Scientist: The target is a DUF7673 domain-containing protein from Pseudomonadota: MNESTRTDQVASLEKLLRIATQSDTGQARVIATVLASCYNGYRFKVDLTDLRLLDTDLLEHVINVLRLDHSPVQEVHRYFKNGGQIWEQMIKDWGLEKPRRARD

The starting design is an 89-residue minibinder: SFSWYRDLSKKVRKYFFDFNLKYSLTEDPEEVLSNLRSILENMSLEQVKEMLNGFVAMVADNEDPEDEEEKELVAEIKSVFLEAIKEKQ

In silico complex, binder last:
Amino acid sequence: MNESTRTDQVASLEKLLRIATQSDTGQARVIATVLASCYNGYRFKVDLTDLRLLDTDLLEHVINVLRLDHSPVQEVHRYFKNGGQIWEQMIKDWGLEKPRRARD
Amino acid sequence: SFSWYRDLSKKVRKYFFDFNLKYSLTEDPEEVLSNLRSILENMSLEQVKEMLNGFVAMVADNEDPEDEEEKELVAEIKSVFLEAIKEKQ
Repeated sequence: MNESTRTDQVASLEKLLRIATQSDTGQARVIATVLASCYNGYRFKVDLTDLRLLDTDLLEHVINVLRLDHSPVQEVHRYFKNGGQIWEQMIKDWGLEKPRRARD
Repeated sequence: SFSWYRDLSKKVRKYFFDFNLKYSLTEDPEEVLSNLRSILENMSLEQVKEMLNGFVAMVADNEDPEDEEEKELVAEIKSVFLEAIKEKQ
């Protein structure tokens, strides 16, 4: 059984964030939805069956991030300088926010 | 404010992101500076100026004024930007 440390878990978070912000693939979109949900679970939900699209190594990194955020010492975006701005731009670039209703 | 990162051009934002990950996660200042020099080599003068403006804005939003090591590294980062600007003129 492999032990993942917080250092390994943060490295996985960095890798996934790089993919989600710098790649234009279906896997990058799935990763972006996972990261957005970790950042704000009220605004963003994840369809877990979308994880089936991930290569095995990327799935392992997602699992590491879930372990990191399971017992968090801080919000996921606080690991990075200007992290909130990075996440909000990722969210905008992928169009992850649901449109507001025109009537309310 | 949030606008400074959003207002970076797409290509400069990518360069800034690469730099900022190293800056955020590395304890070794020399690695941060070496990585920055590498990134700036591939950029135009105008892109370097744009990225420096972004860095200054980020520091203004996030700086802990009591962290003397951070202040020293920030000064060194600014010096690397200014050196690159001079070399590209």

How does it sit on the target?

Colleague: It has no placement we can trust, so I can't assign it any contacts. Every structure and binding outcome here is predicted, and none is measured.

Scientist: What is the expected effect of S24D, in the binder's first helix?

Colleague: Binding is likely impaired. The mutation replaces a small, neutral side chain with a negatively charged one, but neither version has a reliable placement, so I can't tie the loss to a contact.

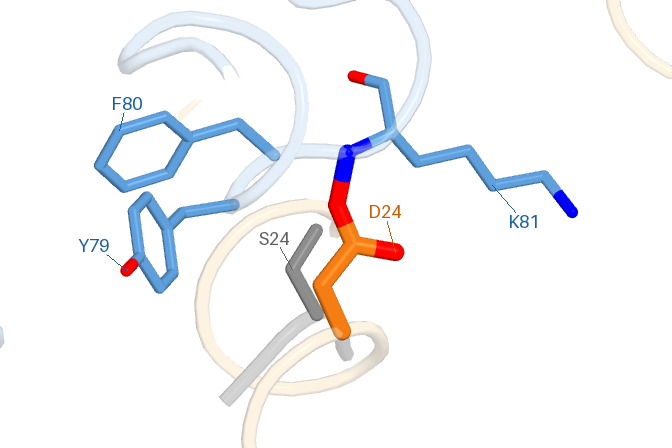
S24D near target Y79, F80 and K81, with the old side chain in gray, the new one in orange and target residues in blue. Each close-up shows one of several predicted models, with close polar atoms joined by dashes; some don't hold up in repeat predictions, and the text doesn't count them.

Scientist: True or false: E66L, in a binder loop, would outperform the starting design.

Colleague: Probably false; it is predicted to do worse, with some doubt. Leucine puts a greasy group where a charge was, and the binder still finds no settled position.

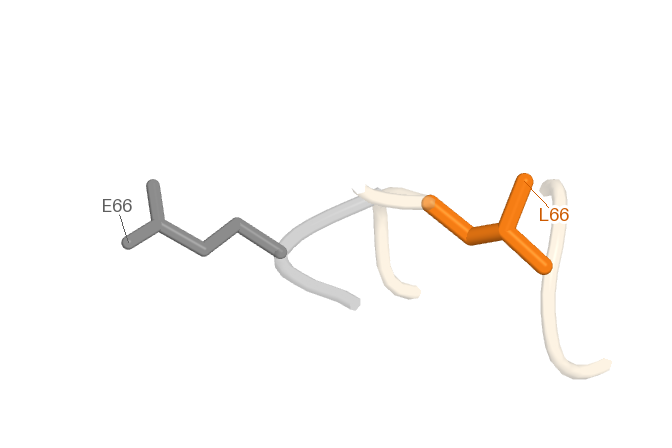
E66L, with the old binder laid onto the new pose and no target residue close enough to draw.

Scientist: Judge F16K, in the first helix. Does binding drop?

Colleague: Yes, it is predicted to drop. An aromatic ring gives way to a flexible, positive side chain. With the docking uncertain on both sides of the change, the cause is unclear.

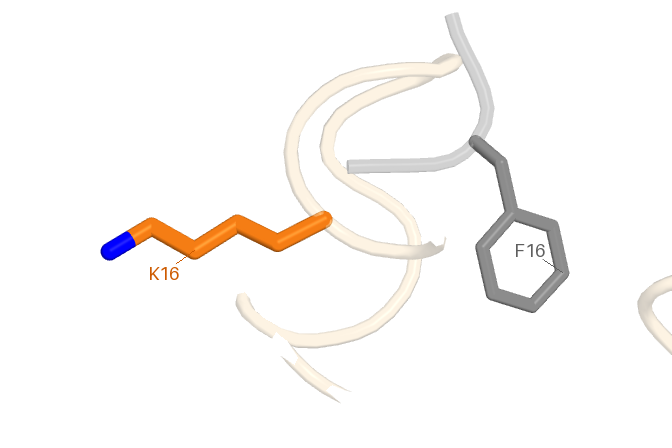
F16K, with the old binder laid onto the new pose and no target residue near enough to show.

Scientist: Is R13E, in the same helix, an improvement?

Colleague: No, a predicted step backward. It turns a positive charge negative, which could matter near an acidic partner, but there is no dependable pose to check that against.

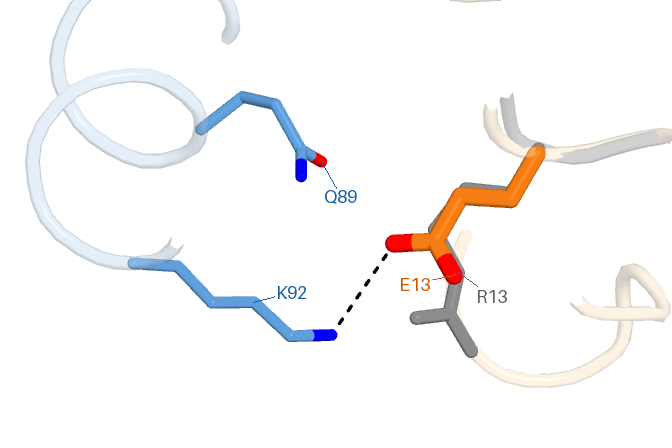
R13E near target Q89 and K92, with the old binder laid onto the new pose.

Scientist: I'm thinking about S24F. Worth it?

Colleague: Not on this prediction; binding falls, and the placement stays unresolved. Both an acid and a large ring fare worse than serine here, which hints that the position suits something small and neutral.

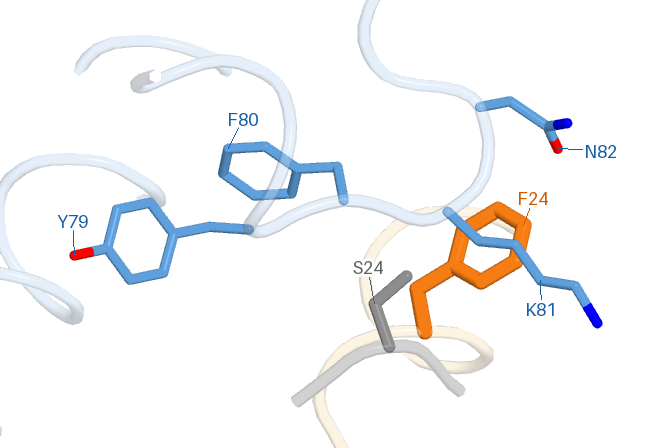
S24F beside target Y79, F80, K81 and N82.

Scientist: What should we expect from E70T, in the fourth helix?

Colleague: Likely weaker binding. Threonine is shorter than glutamate and uncharged, so it cannot form a salt bridge, though these models are too uncertain to show that one is lost. The starting sequence remains the working design.

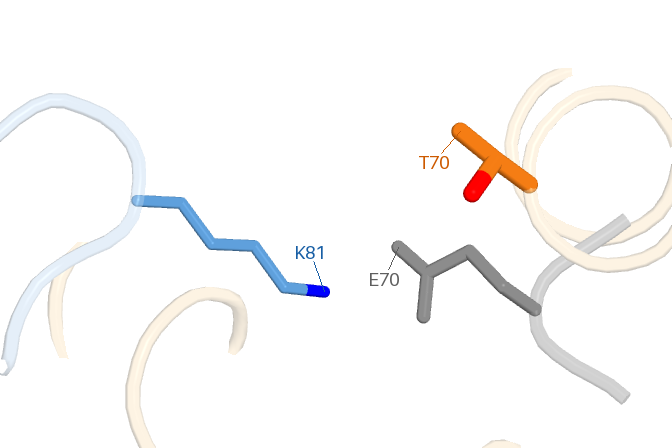
E70T with target K81.

Scientist: True or false: R6G, in the loop near the binder's N-terminus, would beat the working design.

Colleague: True, it is predicted to do so by a wide margin, and we now have a pose we can read. G6 itself only grazes target Q89, so a new contact at that position hardly explains the gain. Perhaps the long, charged arginine gets in the way, or glycine's flexibility lets the loop settle. R6G is carried into the working design.

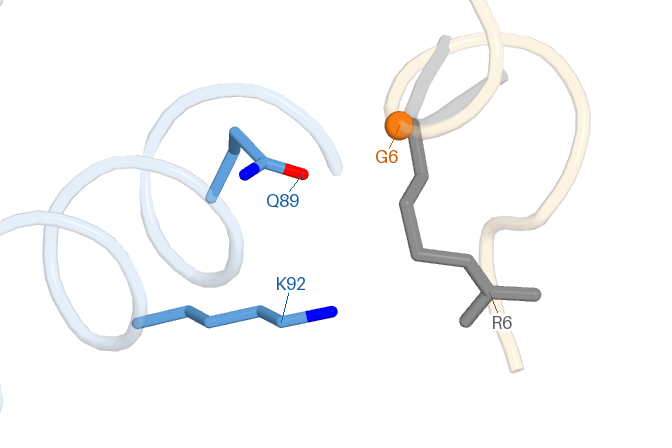
R6G near target Q89 and K92.

Scientist: Judge L25F, in the first helix. Does it lower binding?

Colleague: Yes, in the prediction. Binder L25 rests against target E14 and F80. Phenylalanine keeps those and also reaches target V10 and Y79, but binder S24 loses its contact with F80. The larger ring may be displacing its neighbor, so touching more of the target need not mean fitting better.

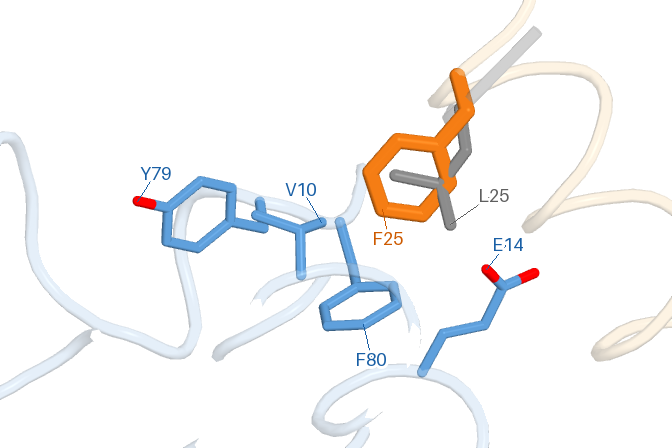
L25F among target V10, E14, Y79 and F80.

Scientist: Does K14Q, also in that helix, improve on the working design?

Colleague: No, the two are predicted to be roughly equal. Lysine and glutamine both lie against target Q22, which suggests that this contact doesn't need a charge. Binder N62 loses its hydrogen bond to the backbone of target K81, at no evident cost. We keep K14.

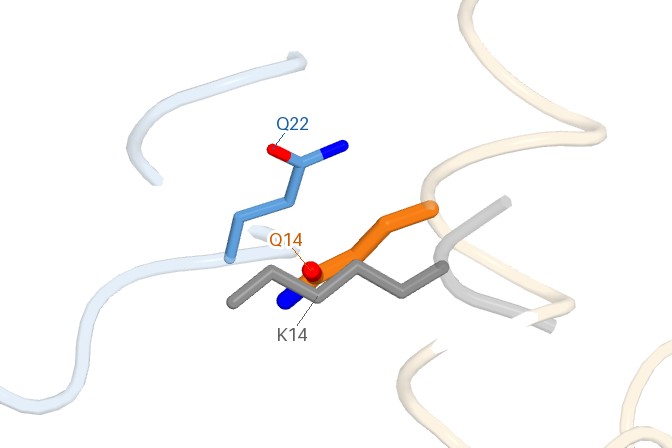
K14Q beside target Q22.

Scientist: How about R13K? Worth making?

Colleague: Probably not; binding is predicted to fall. Binder R13 leans on target Q89 and forms a salt bridge with target D93, while lysine holds no lasting contact. Elsewhere, binder F17 meets target T21 and binder N20 bonds to the target's K81 backbone, but binder K14 leaves Q22 and binder N62 loses its bond to K81. Since glutamate also does worse, I infer that the site favors arginine's reach and broad, hydrogen-bonding tip, beyond its charge alone.

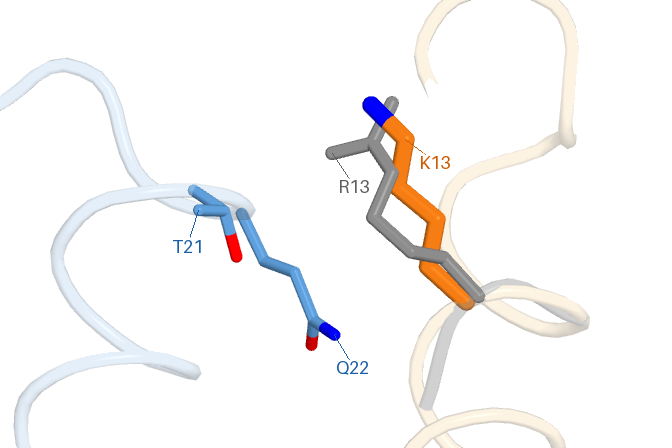
R13K with target T21 and Q22, the old binder laid onto the new pose.

Scientist: What is the outlook for L21V, in the first helix?

Colleague: Binding is likely much improved. Binder L21 touches target E14 and F80, whereas valine keeps only E14. The contacts alone don't explain a gain this large, though a shorter hydrophobic side chain may let the helix seat more comfortably. L21V joins R6G in the working design.

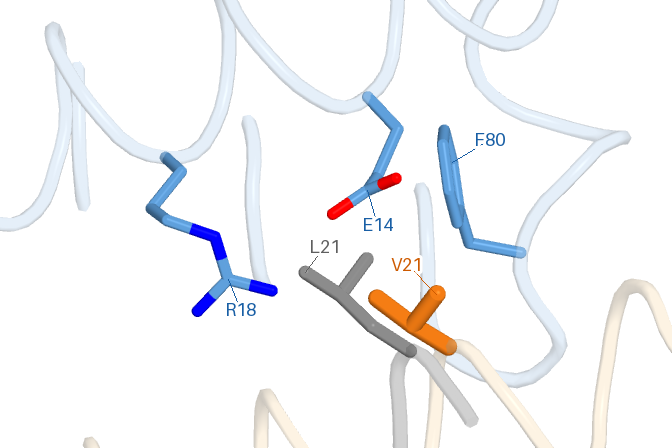
L21V near target E14, R18 and F80.

Scientist: True or false: A57S, in the third helix, would come out ahead.

Colleague: False, the prediction is a tie. Neither alanine nor serine keeps a steady hold on the target, so the added hydroxyl apparently has little to offer. A57 stays.

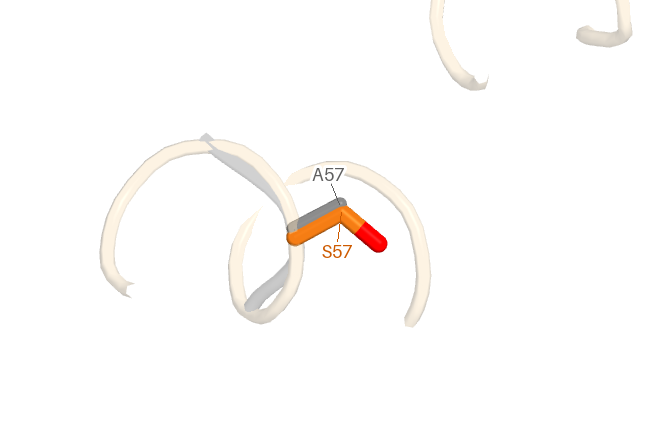
A57S, with no target residue close enough to draw.

Scientist: Judge S3D, in the N-terminal loop. Does binding suffer?

Colleague: No, it is expected to hold steady. Both side chains only brush target Q85 and Q89. Binder M58 gains contact with target K81, while binder D61 loses a hydrogen bond to Q85, and those shifts may offset each other. We keep the serine.

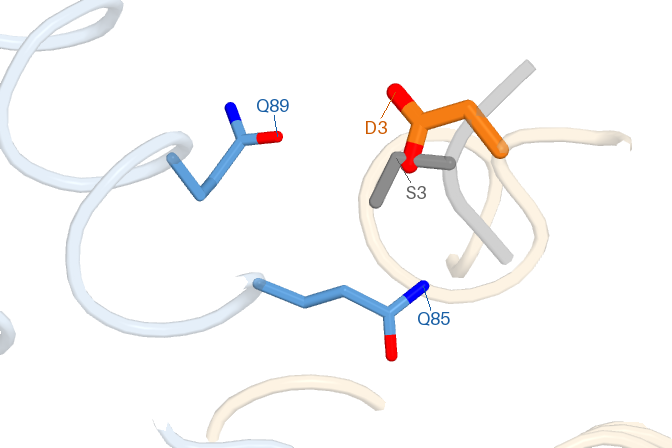
S3D near target Q85 and Q89.

Scientist: Would V80A, in the binder's fourth helix, be an improvement?

Colleague: No, it comes out about level in the prediction. The position has no persistent target contact with either residue, and trimming it seems to leave the interface indifferent. The working design is unchanged.

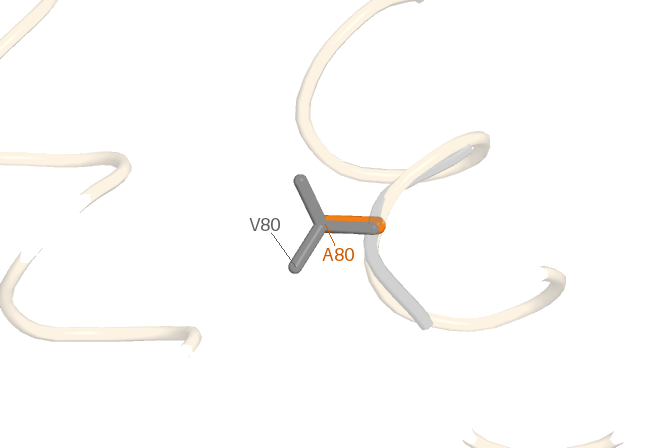
V80A, with no target residue near enough to show.

Scientist: I'm considering W4T, in the N-terminal loop. Worth it?

Colleague: Probably not; weaker binding is predicted. Binder W4 lies across target N82 and Q85 and hydrogen-bonds to Q85, which threonine merely skims. Binder L25 also loses target Y79. There are gains: the backbone of binder Y5 bonds to Q85, and binder N20 nestles against target K81 and bonds to its backbone. They apparently cannot replace the broad surface of the tryptophan ring.

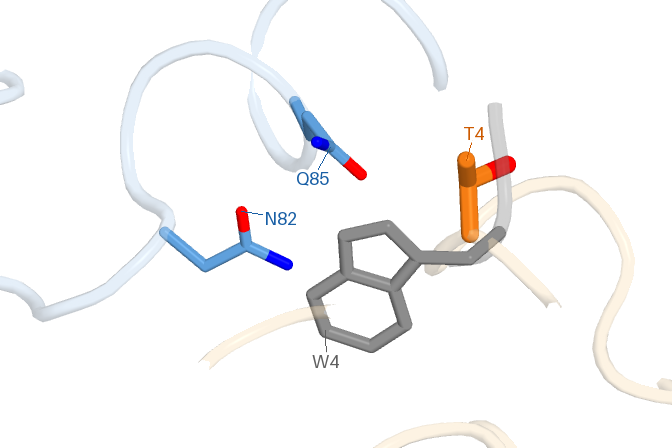
W4T beside target N82 and Q85.

Scientist: What is the expected result of N20A, in the first helix?

Colleague: Likely improved binding. Binder N20 hydrogen-bonds to target N82, and alanine only just reaches that residue. In exchange, the backbones of binder W4 and Y5 bond to target Q85, and binder V21 meets target F80. The earlier bonds from binder W4 and D61 to Q85 go, as does binder L25's contact with target Y79. My inference is that a small, helix-friendly residue lets the surrounding interface settle better, outweighing its lost bond. The working design now carries R6G, L21V and N20A.

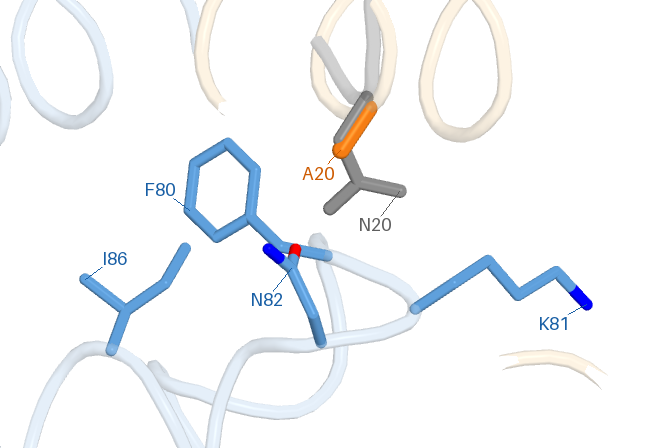
N20A among target F80, K81, N82 and I86.

Scientist: True or false: L25Y would outperform that design.

Colleague: False, it is predicted to underperform badly. Tyrosine touches target V10 and F80 just as leucine does, so the contact partners don't account for it. With phenylalanine also worse, this hydrophobic patch seems to prefer a branched aliphatic side chain to a ring. Tyrosine's hydroxyl may be a further burden.

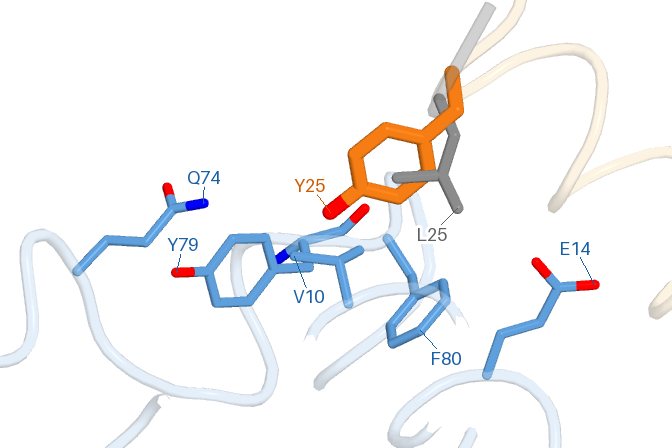
L25Y with target V10, E14, Q74, Y79 and F80.

Scientist: Judge Y23D, in the first helix. Does binding drop?

Colleague: Yes, sharply, according to the prediction. Binder Y23 lies against target K81, and aspartate forms a salt bridge with it instead. Meanwhile the binder's W4 and Y5 backbones lose their bonds to target Q85, and binder L25 loses target V10. A ring against lysine's long carbon chain may brace the interface in a way that an exposed charge pair cannot.

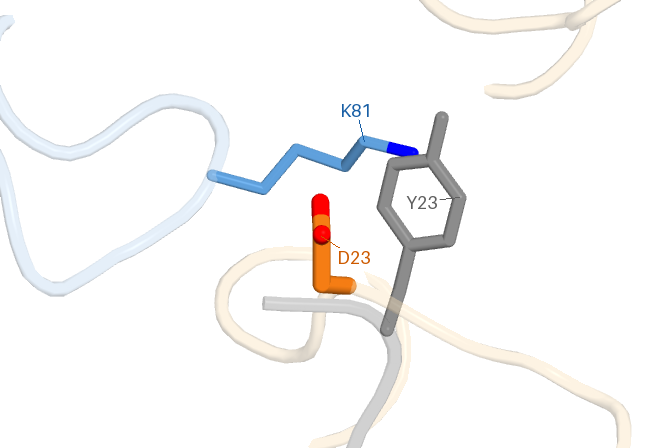
Y23D beside target K81.

Scientist: Is F16M a step up from the working design?

Colleague: No, a large predicted step backward. Either side chain only grazes target N82, so direct contact doesn't explain it. Lysine is also worse here, which suggests the ring may support the binder's own packing or the position of its first helix.

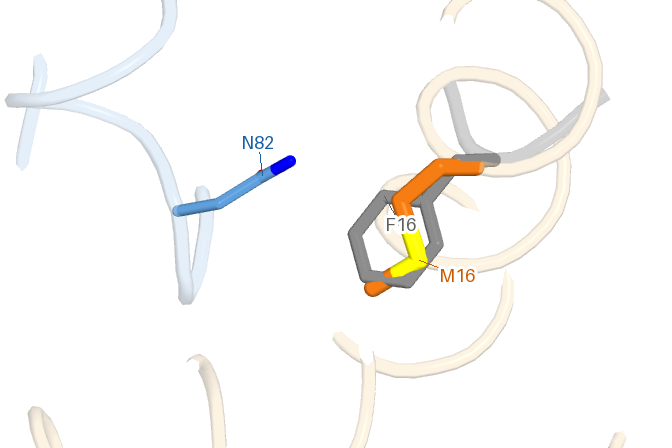
F16M near target N82.

Scientist: Which design is best overall?

Colleague: The one combining R6G, N20A and L21V. It is predicted to bind far better than the start, with a confidently modelled interface: SFSWYGDLSKKVRKYFFDFAVKYSLTEDPEEVLSNLRSILENMSLEQVKEMLNGFVAMVADNEDPEDEEEKELVAEIKSVFLEAIKEKQ

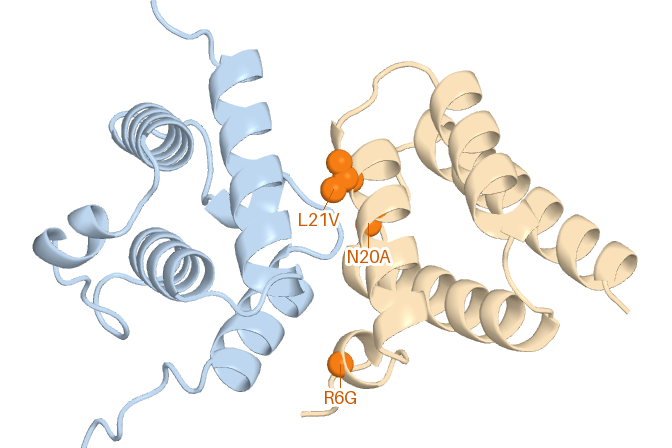
The whole final complex, with the target in pale blue, the binder in pale orange and the side chains that differ from the start as orange spheres.

Scientist: So what does this target want from a binder?

Colleague: The predictions favor a first helix that combines compact hydrophobic contacts with well-placed charges. Binder V21 and L25 cover the target's V10, E14 and F80, while S24 sits against F80 and bonds to the K81 backbone. Binder R13 pairs with target D93, and binder D18 with target R18. Binder F17 lies on target L17, R18 and I86, though no mutation tests F17 or D18. Binder K14 meets target Q22, where glutamine serves about as well.

The target's loop is held from several sides. Binder Y23, M58 and N62 surround K81, with N62 bonding to its backbone and binder E70 pairing with its charge. Nearby, the binder's S3 and the backbones of W4 and Y5 bond to target Q85, and those two rings spread over target N82, Q85, I86 and Q89.

On the binder, the models favor glycine at 6, alanine at 20, valine at 21, serine at 24, leucine at 25, arginine at 13 and the existing rings at 4, 16 and 23. They disfavor rings at 24 and 25, acids at 13, 23 and 24, and even lysine at 13. Each predicted gain comes from a smaller side chain, but shrinking the aromatic residues at 4, 16 or 23 sets the design back.